The target is a response regulator, a member of the family that relays signals in two-component systems. Its binding site combines a largely nonpolar helical surface with neighboring loops and a cluster of aspartates.

The target sequence is: MELQHKTILVADDDVAIVESISSILNYAGYEVMHVYDGTSVMESVKAQPDLVILDIAMAGHNGLTVCKQLKRQSSTQKIPVIIISAGHNVRQSAFDAGANDFLAKPFDMDVLQARISALLV

The starting design is a 72-residue minibinder: MDLKKLTKKEREEVIKESKKEIKALFKKMRKIQEKAREKGLGMLDPEADKEFKKHWRKVLKLLEIILIARNL

Co-folded model of the target and the binder:
């Protein structure tokens, strides 16, 4: 019930992926904002989402760079960031960029939901 | 497919079939990752990324179907 007012920003350049993730998170009671490129992340976080999910391979941008930018700004550095990647070998790079968690594709959505819940506590 | 028109038993069968398909898609996706690693670029290879995303979209759609079917 209290989680119904949490807002999650989902950043991925694939519209179908974003639509499916958003639908699943909406069923879990979250509000979802979505963006499709890394430059739009920095504008959208001005609305102060409670958590950001970044796909590492967004068009024209590296999600690690976006994560570093979020963590350098005092206004956004406390917002938890989950980095999602098809490449498992980038896990350490995600944490070095300041990510709060890393999730390798493929994963079950109950795993993602558990990771979100843990960071929003 | 309109999940609201299905019986509870039919929705349970949709869930079972969707889980089976997700398992198969996961195996295909892991094989793509393995082949990409063997080639040295990993998932930076644009063709590996494209093929992987095709299956990932299907997985996410099936997960959405499972969620809806469980909550009707």
């Amino acid at each position: 019930m209290e989680l119904q007012h949490k807002t999650i920003l989902v950043a991925d350049d694939d519209v179908a992926i974003v639509e499916s993730i958003s639908s699943i998170l909406n069923y879990a009671g979250y509000e979802v904002m979505h963006v499709y490129d890394g430059t739009s992340v920095m504008e959208s976080v001005k609305a102060q989402p409670d958590l950001v999910i970044l796909d590492i391979a967004m068009a024209g941008h590296n999600g690690l760079t976006v994560c570093k930018q979020l963590k350098r700004q005092s206004s956004t550095q406390k917002i938890p960031v989950i980095i999602i990647s098809a490449g498992h070998n980038v896990r350490q790079s995600a944490f070095d960029a300041g990510a709060n968690d890393f999730l390798a594709k493929p994963f079950d959505m109950d795993v993602l939901q558990a990771r979100i819940s843990a960071l929003l506590v | 497919m309109d999940l609201k028109k299905l019986t509870k038993k039919e929705r349970e069968e949709v869930i079972k079939e969707s889980k089976k398909e997700i398992k198969a898609l996961f195996k295909k996706m892991r094989k793509i990752q393995e082949k990409a690693r063997e080639k040295g670029l990993g998932m930076l290879d644009p063709e590996a990324d494209k093929e992987f995303k095709k299956h990932w979209r299907k997985v996410l759609k099936l997960l959405e179907i499972i969620l809806i079917a469980r909550n009707l």

The binder's first helix lays Phe26, Met29 and Arg30 against target Pro106, and Met43 reaches the target from the loop that follows. Along the second helix, Lys53 and Arg57 face the aspartates, while Phe52, Trp56, Leu60, Leu63 and Leu67 form a nonpolar stripe. All structures and binding changes described here come from computation, not measurement. Each variant is compared with the current lead, initially the starting design.

The pair p.Leu60Glu and p.Leu67Phe is worth a look, because it is predicted to impair binding greatly. Binder Leu60 originally rests on target Ile17, Ser20 and Ile21, and Leu67 on target Ile24 and Tyr27. The variant cannot be placed reliably on the target. Burying a carboxylate among isoleucines is plausibly costly, but the effects of the two substitutions cannot be separated.

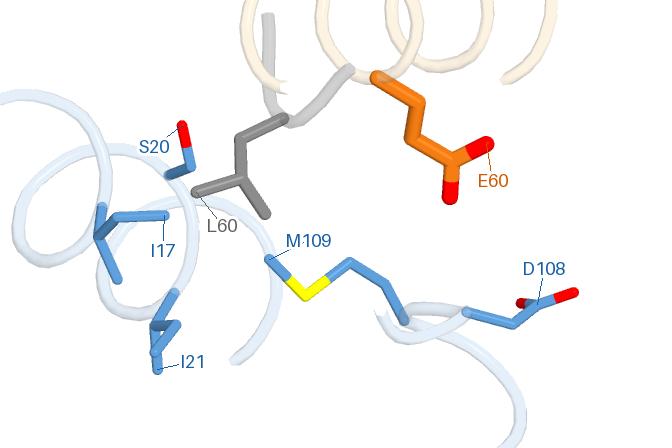
The p.Leu60Glu site, with the old side chain gray, the new one orange, and target residues including Ile17, Ser20 and Ile21 blue. Each close-up shows one of several predicted models, with close polar atoms joined by dashes; the text goes by what most predictions agree on, which may be fewer bonds.

For p.Glu64Phe, predicted binding is sharply up. Binder Glu64 touches and hydrogen-bonds to target Ser23. Phenylalanine gives up that bond but lies across Ser23, Ile24 and Tyr27, and binder Leu63 gains contact with target Asp108. Covering this nonpolar patch with a ring is probably worth more than a hydrogen bond for which water competes. This design becomes the current lead, and Phe64 is carried forward.

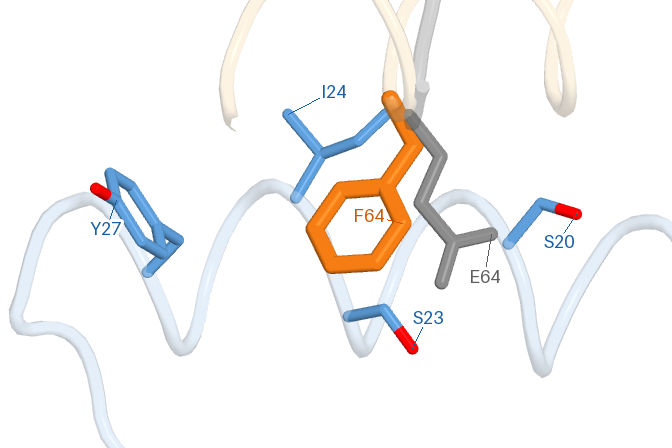
The p.Glu64Phe substitution beside target Ser20, Ser23, Ile24 and Tyr27.

Together, p.Phe52Tyr and p.Asn71Arg compromise predicted affinity. Both positions keep their target partners, Ala86 and Lys105 for residue 52 and Tyr27 for residue 71. Elsewhere, binder Phe26 and Met29 lose target Phe107 and Pro106, respectively, and binder Gln33 loses its hydrogen bond to the target's Lys105 backbone. Binder Asp49 also nears the like charges of target Asp13 and Asp55. These costs may outweigh a new salt bridge from binder Lys53 to target Asp12, though neither substitution can be singled out.

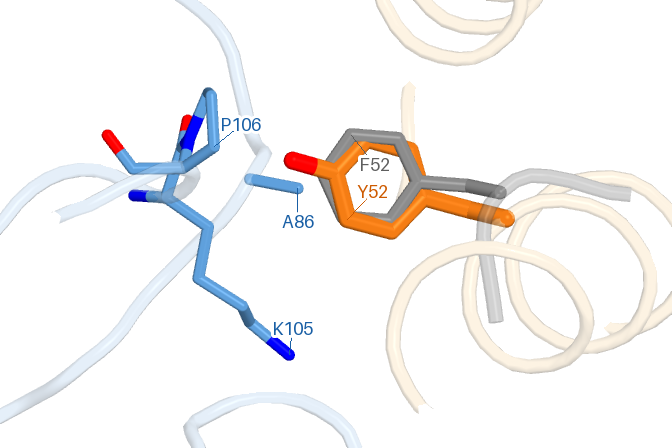
The p.Phe52Tyr substitution with target Ala86, Lys105 and Pro106.

The computed effect of p.Leu67Tyr is to weaken binding greatly. Leucine touches target Ile24 and Tyr27, whereas tyrosine retains only Tyr27. Binder Phe26 also loses target Phe107, although binder Arg37 gains a hydrogen bond to target His88. The longer, rigid side chain seems to fit poorly where leucine sits.

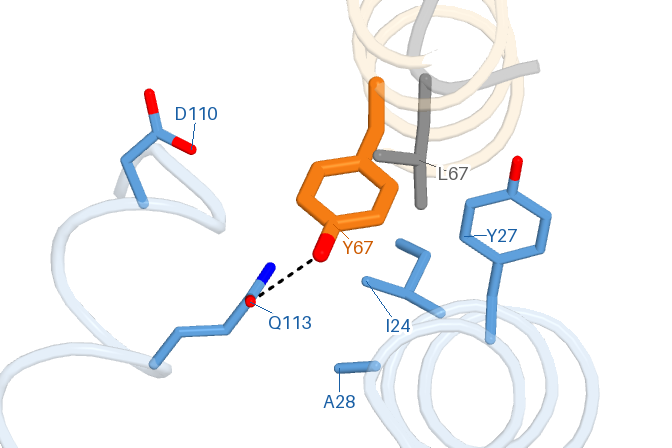
The p.Leu67Tyr substitution near target Ile24, Tyr27 and Ala28.

Compared with the current lead, p.Arg57Tyr with p.Phe64Thr is predicted to reduce affinity severely. The pair removes both the arginine that forms a salt bridge with target Asp14 and the ring that covers target Ser23, Ile24 and Tyr27. Either loss could matter, and no dependable model of the complex emerges to show what takes their place.

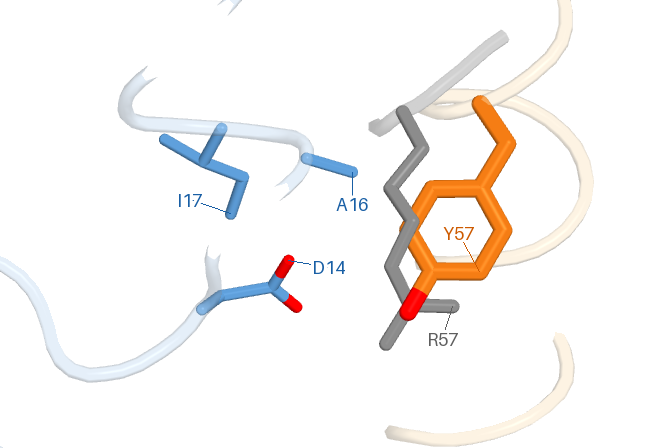
The p.Arg57Tyr substitution with target Asp14, Ala16 and Ile17.

Carrying p.Lys53Tyr, the binder is expected to bind far worse than the current lead. Binder Lys53 forms a salt bridge with target Asp13. The variant's binding geometry is uncertain, but a bulky, neutral ring is presumably a poor substitute for a flexible cation beside the aspartate cluster.

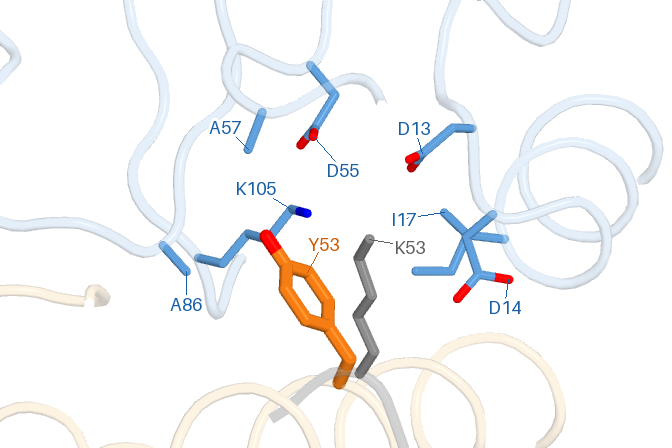
The p.Lys53Tyr substitution among target Asp13, Asp14, Asp55 and Lys105.

The combination of p.Arg57Leu and p.Leu60Met merits attention because it greatly impairs modelled binding. In the current lead, Arg57 pairs with target Asp14, and Leu60 nestles among target Ile17, Ser20, Ile21 and Met109. The design removes a charge and swaps a compact side chain for a more flexible one. With no trustworthy bound structure, the share of each remains unknown.

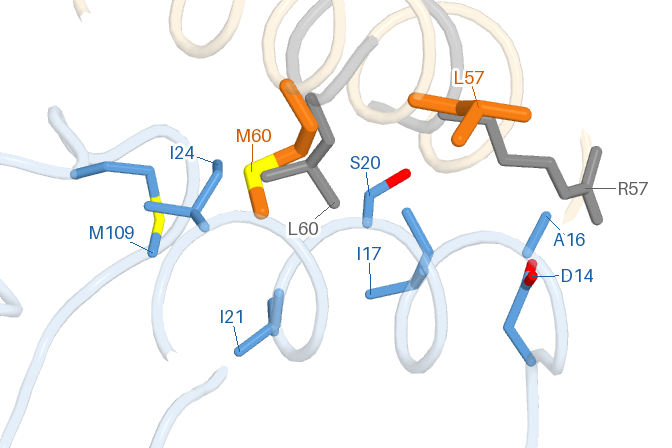
The p.Arg57Leu and p.Leu60Met substitutions facing target Asp14, Ile17, Ile21 and Met109.

For p.Arg57Lys, predicted binding is sharply down. Like arginine, lysine forms a salt bridge with target Asp14 and lies against Ala16 and Ile17, so the contacts do not explain the result. Arginine's flat guanidinium group may offer a geometry that lysine cannot match, even with the same charge.

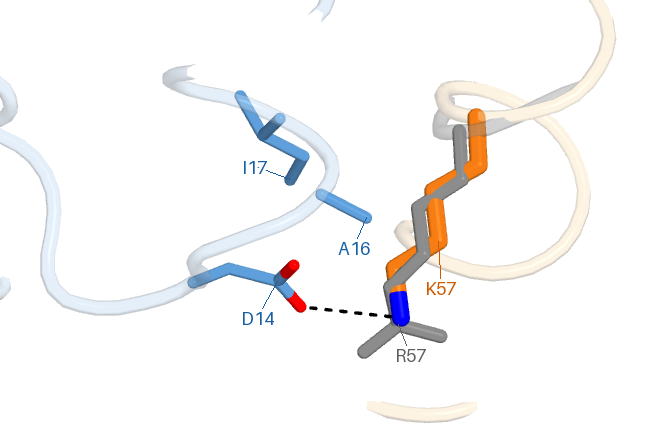
The p.Arg57Lys substitution beside target Asp14, Ala16 and Ile17.

The p.Leu67Gln substitution compromises computed affinity. Glutamine keeps leucine's contacts with target Ile24 and Tyr27 and adds a hydrogen bond to the Ile24 backbone. Binder Arg37 also bonds to target His88, while binder Arg57 loses target Ile17. A polar amide must shed water to sit on a nonpolar patch, and the added bonds may not repay that cost.

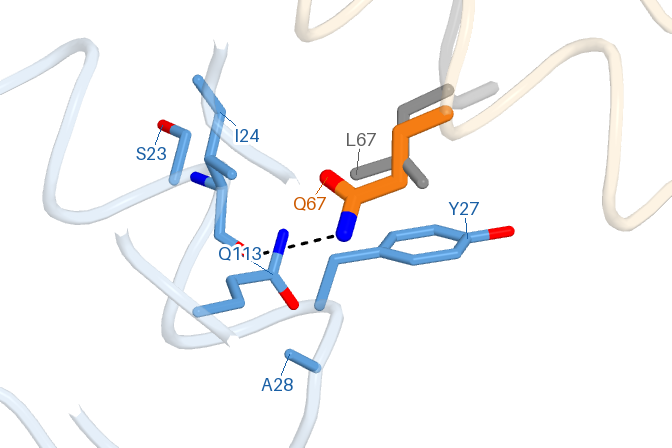
The p.Leu67Gln substitution near target Ser23, Ile24 and Tyr27.

What p.Arg57Leu alone does to predicted binding is weaken it. Leucine still touches target Ala16 and Ile17 but cannot pair with Asp14. Binder Phe26 and Leu67 also lose target Phe107 and Ile24, respectively. The penalty is nevertheless smaller than with lysine, which keeps the salt bridge, so charge alone cannot account for the preference for arginine.

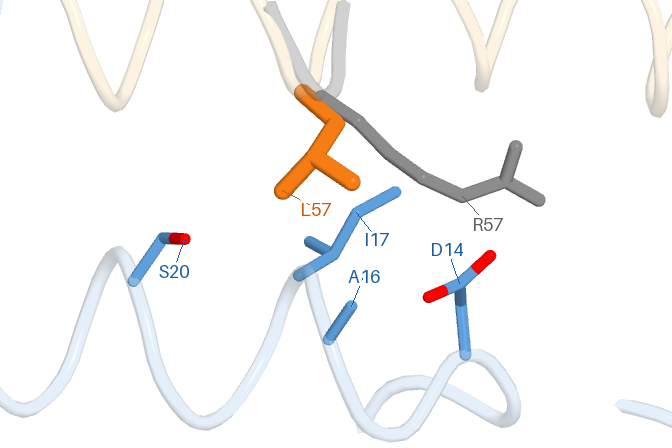
The p.Arg57Leu substitution with target Asp14, Ala16, Ile17 and Ser20.

Relative to the current lead, p.Met29Ile with p.Leu67Ile is predicted to reduce affinity greatly. Binder residue 29 still meets target Pro106, and residue 67 still meets target Ile24 and Tyr27, so no lost contact accounts for the drop. Isoleucine branches close to the backbone and may sit less comfortably at either helical position.

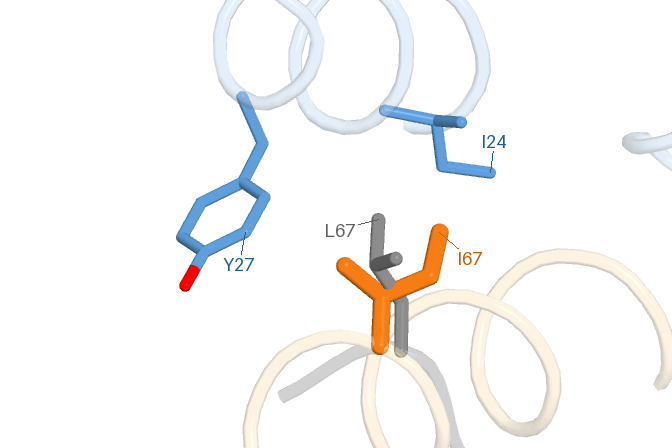
The p.Leu67Ile substitution against target Ile24 and Tyr27.

With p.Met43Leu, the binder is expected to bind about as well as the current lead. This loop residue trades target Ala86 and Gly87 for Ile56. Binder Leu44 takes up the Ala86 contact, and binder Gly42 gains a main-chain hydrogen bond with target His88, while binder Phe26 loses target Phe107. Gains and losses appear to balance, and the current lead keeps Met43.

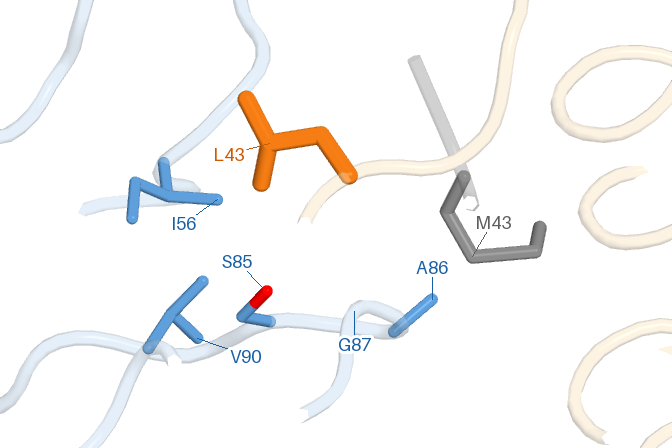
The p.Met43Leu substitution near target Ile56, Ala86 and Gly87.

The pairing of p.Phe52Pro and p.Asn71Leu is worth examining because it severely impairs predicted binding. Before the change, binder Phe52 leans on target Ala86 and Lys105, and Asn71 on target Tyr27. Afterward, no bound arrangement can be assigned with confidence. Proline lacks a backbone amide hydrogen and could disturb the second helix, but its effect is not isolated here.

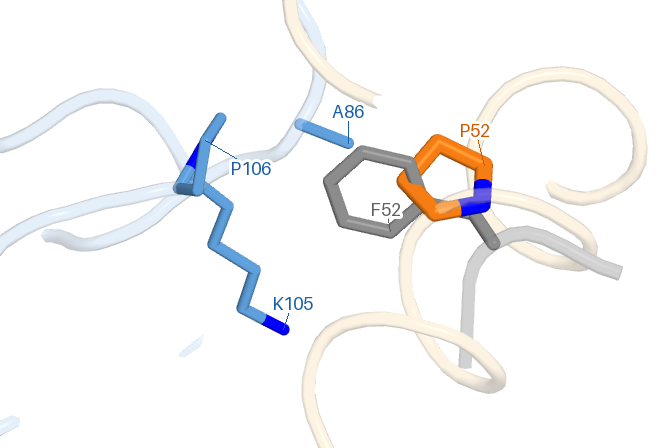
The p.Phe52Pro substitution beside target Ala86, Lys105 and Pro106.

For p.Leu60Ile, computed binding is down by a large margin. Isoleucine retains target Ile17, Ser20 and Ile21 but no longer reaches Met109, and binder Phe26 loses target Phe107. Because leucine and isoleucine are isomers of similar hydrophobicity, the result suggests that this site is sensitive to where the side chain branches.

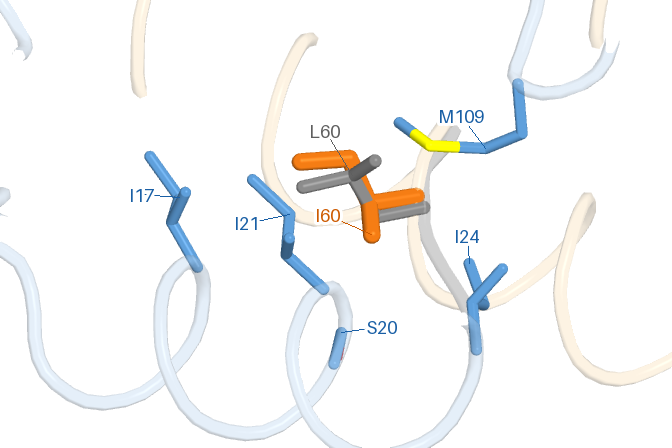
The p.Leu60Ile substitution among target Ile17, Ser20, Ile21 and Met109.

The p.Phe52Gln substitution lowers modelled affinity. Glutamine keeps target Ala86 but loses Lys105, whose long aliphatic stem can support an aromatic ring. Binder Lys53 gains salt bridges with target Asp12 and Asp55, while binder Asp49 comes unfavorably close to that same Asp55. The new ion pairs apparently fail to offset the repulsion and poorer packing.

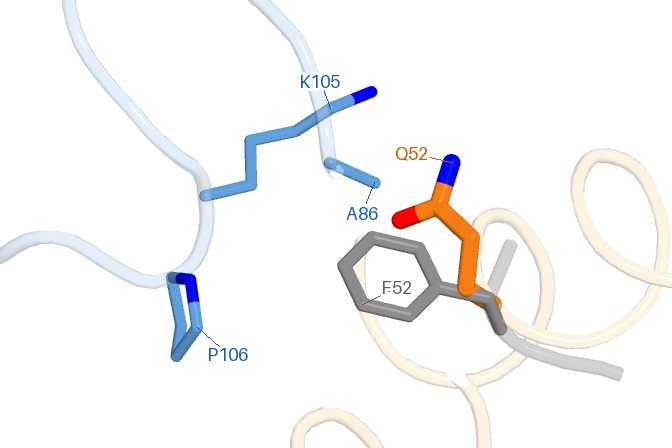
The p.Phe52Gln substitution with target Ala86, Lys105 and Pro106.

The predicted effect of p.Met43Glu is to leave binding much as it is. Where methionine rests on target Ala86 and Gly87, glutamate only grazes Ile56, Gly87 and Val90. Binder Gly42 again forms a main-chain hydrogen bond with target His88. Tolerance of both leucine and glutamate suggests an adaptable loop that depends little on this side chain. The current lead is unchanged.

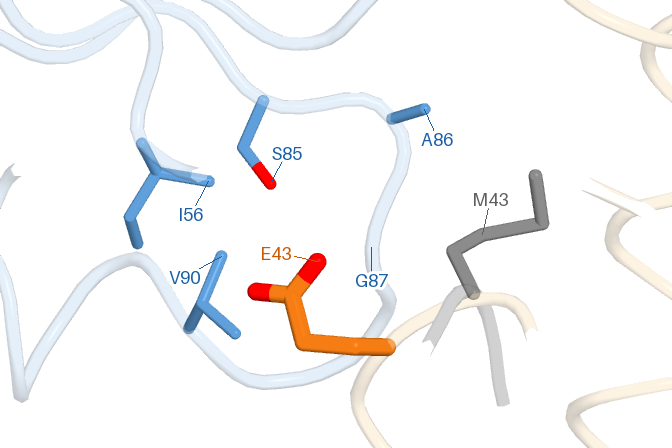
The p.Met43Glu substitution near target Ile56, Gly87 and Val90.

Compared with the current lead, p.Leu60Phe is predicted to reduce affinity. The ring keeps target Ser20 and Ile21 but exchanges Ile17 and Met109 for Ile24. Binder Phe64 in turn loses Ile24, and binder Leu63 loses target Asp108, although binder Arg37 gains a hydrogen bond to target His88. The larger side chain seems to compete with Phe64 for surface already covered.

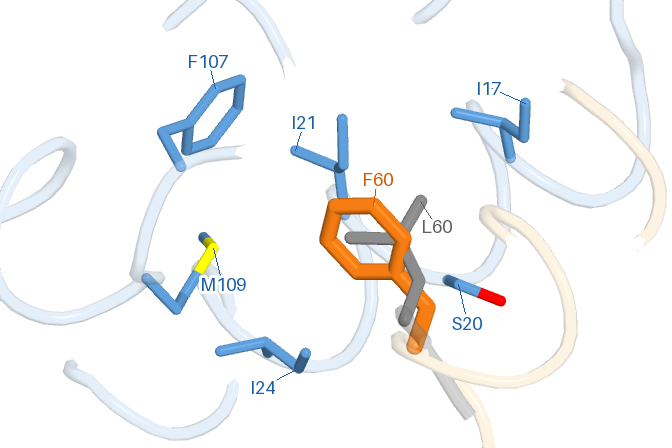
The p.Leu60Phe substitution among target Ile17, Ile21, Ile24 and Met109.

Carrying p.Lys53Arg and p.Leu63Ser, the binder is expected to bind better than the current lead. Where lysine pairs with target Asp13, arginine bridges both Asp13 and Asp14. Binder Ser63 keeps leucine's contact with target Met109 but gives up Asp108, and binder Arg57 loses target Ile17. Broader engagement of the acidic loop is a plausible source of the gain, although neither substitution is tested alone. Both are carried forward.

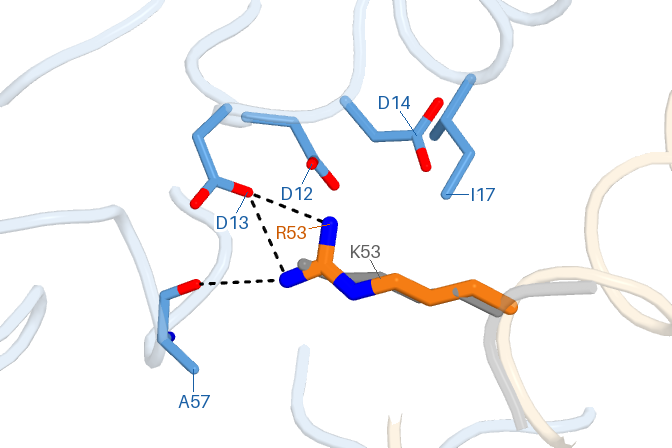
The p.Lys53Arg substitution facing target Asp12, Asp13 and Asp14.

The best design of the series thus combines p.Lys53Arg, p.Leu63Ser and p.Glu64Phe. It is predicted to bind far better than the starting design, and its interface is modelled with confidence.

Its sequence is: MDLKKLTKKEREEVIKESKKEIKALFKKMRKIQEKAREKGLGMLDPEADKEFRKHWRKVLKLSFIILIARNL

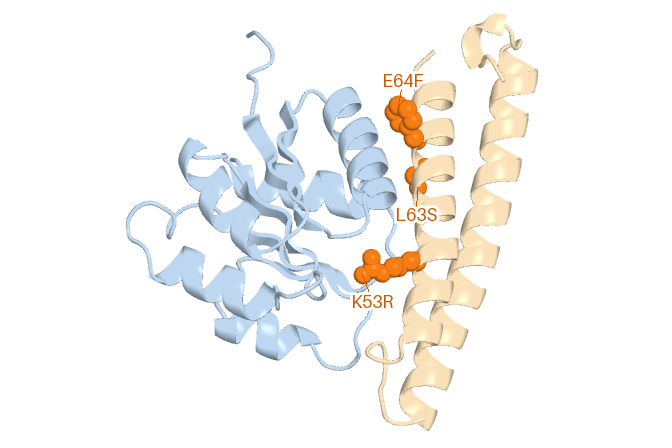
The whole final complex, with the target pale blue, the binder pale orange, and the side chains that differ from the start shown as orange spheres.

Against this target, the predictions favor a closely fitted nonpolar stripe along the binder's second helix. Leu60 sits among target Ile17, Ile21 and Met109, while Phe64 and Leu67 cover target Ile24 and Tyr27. The ring at position 64 gives the clearest predicted gain, but bulk is not rewarded everywhere: leucine is preferred to isoleucine or phenylalanine at 60, and to tyrosine or glutamine at 67. At the target's loops, binder Phe52 is preferred to glutamine against Ala86 and Lys105. Binder Trp56, Phe26 and Gln33 also engage these loops, though their importance is not tested by substitution.

The predictions also favor positive side chains opposite target Asp13 and Asp14, with arginine at binder position 57 and lysine or arginine at 53, the latter in company with Ser63. Loop position 43 appears to allow the most freedom. The changes to avoid are those that remove charge opposite the aspartates, put polar groups at the nonpolar positions 52, 60, 64 and 67, or treat lysine and isoleucine as safe stand-ins for a well-fitted arginine or leucine.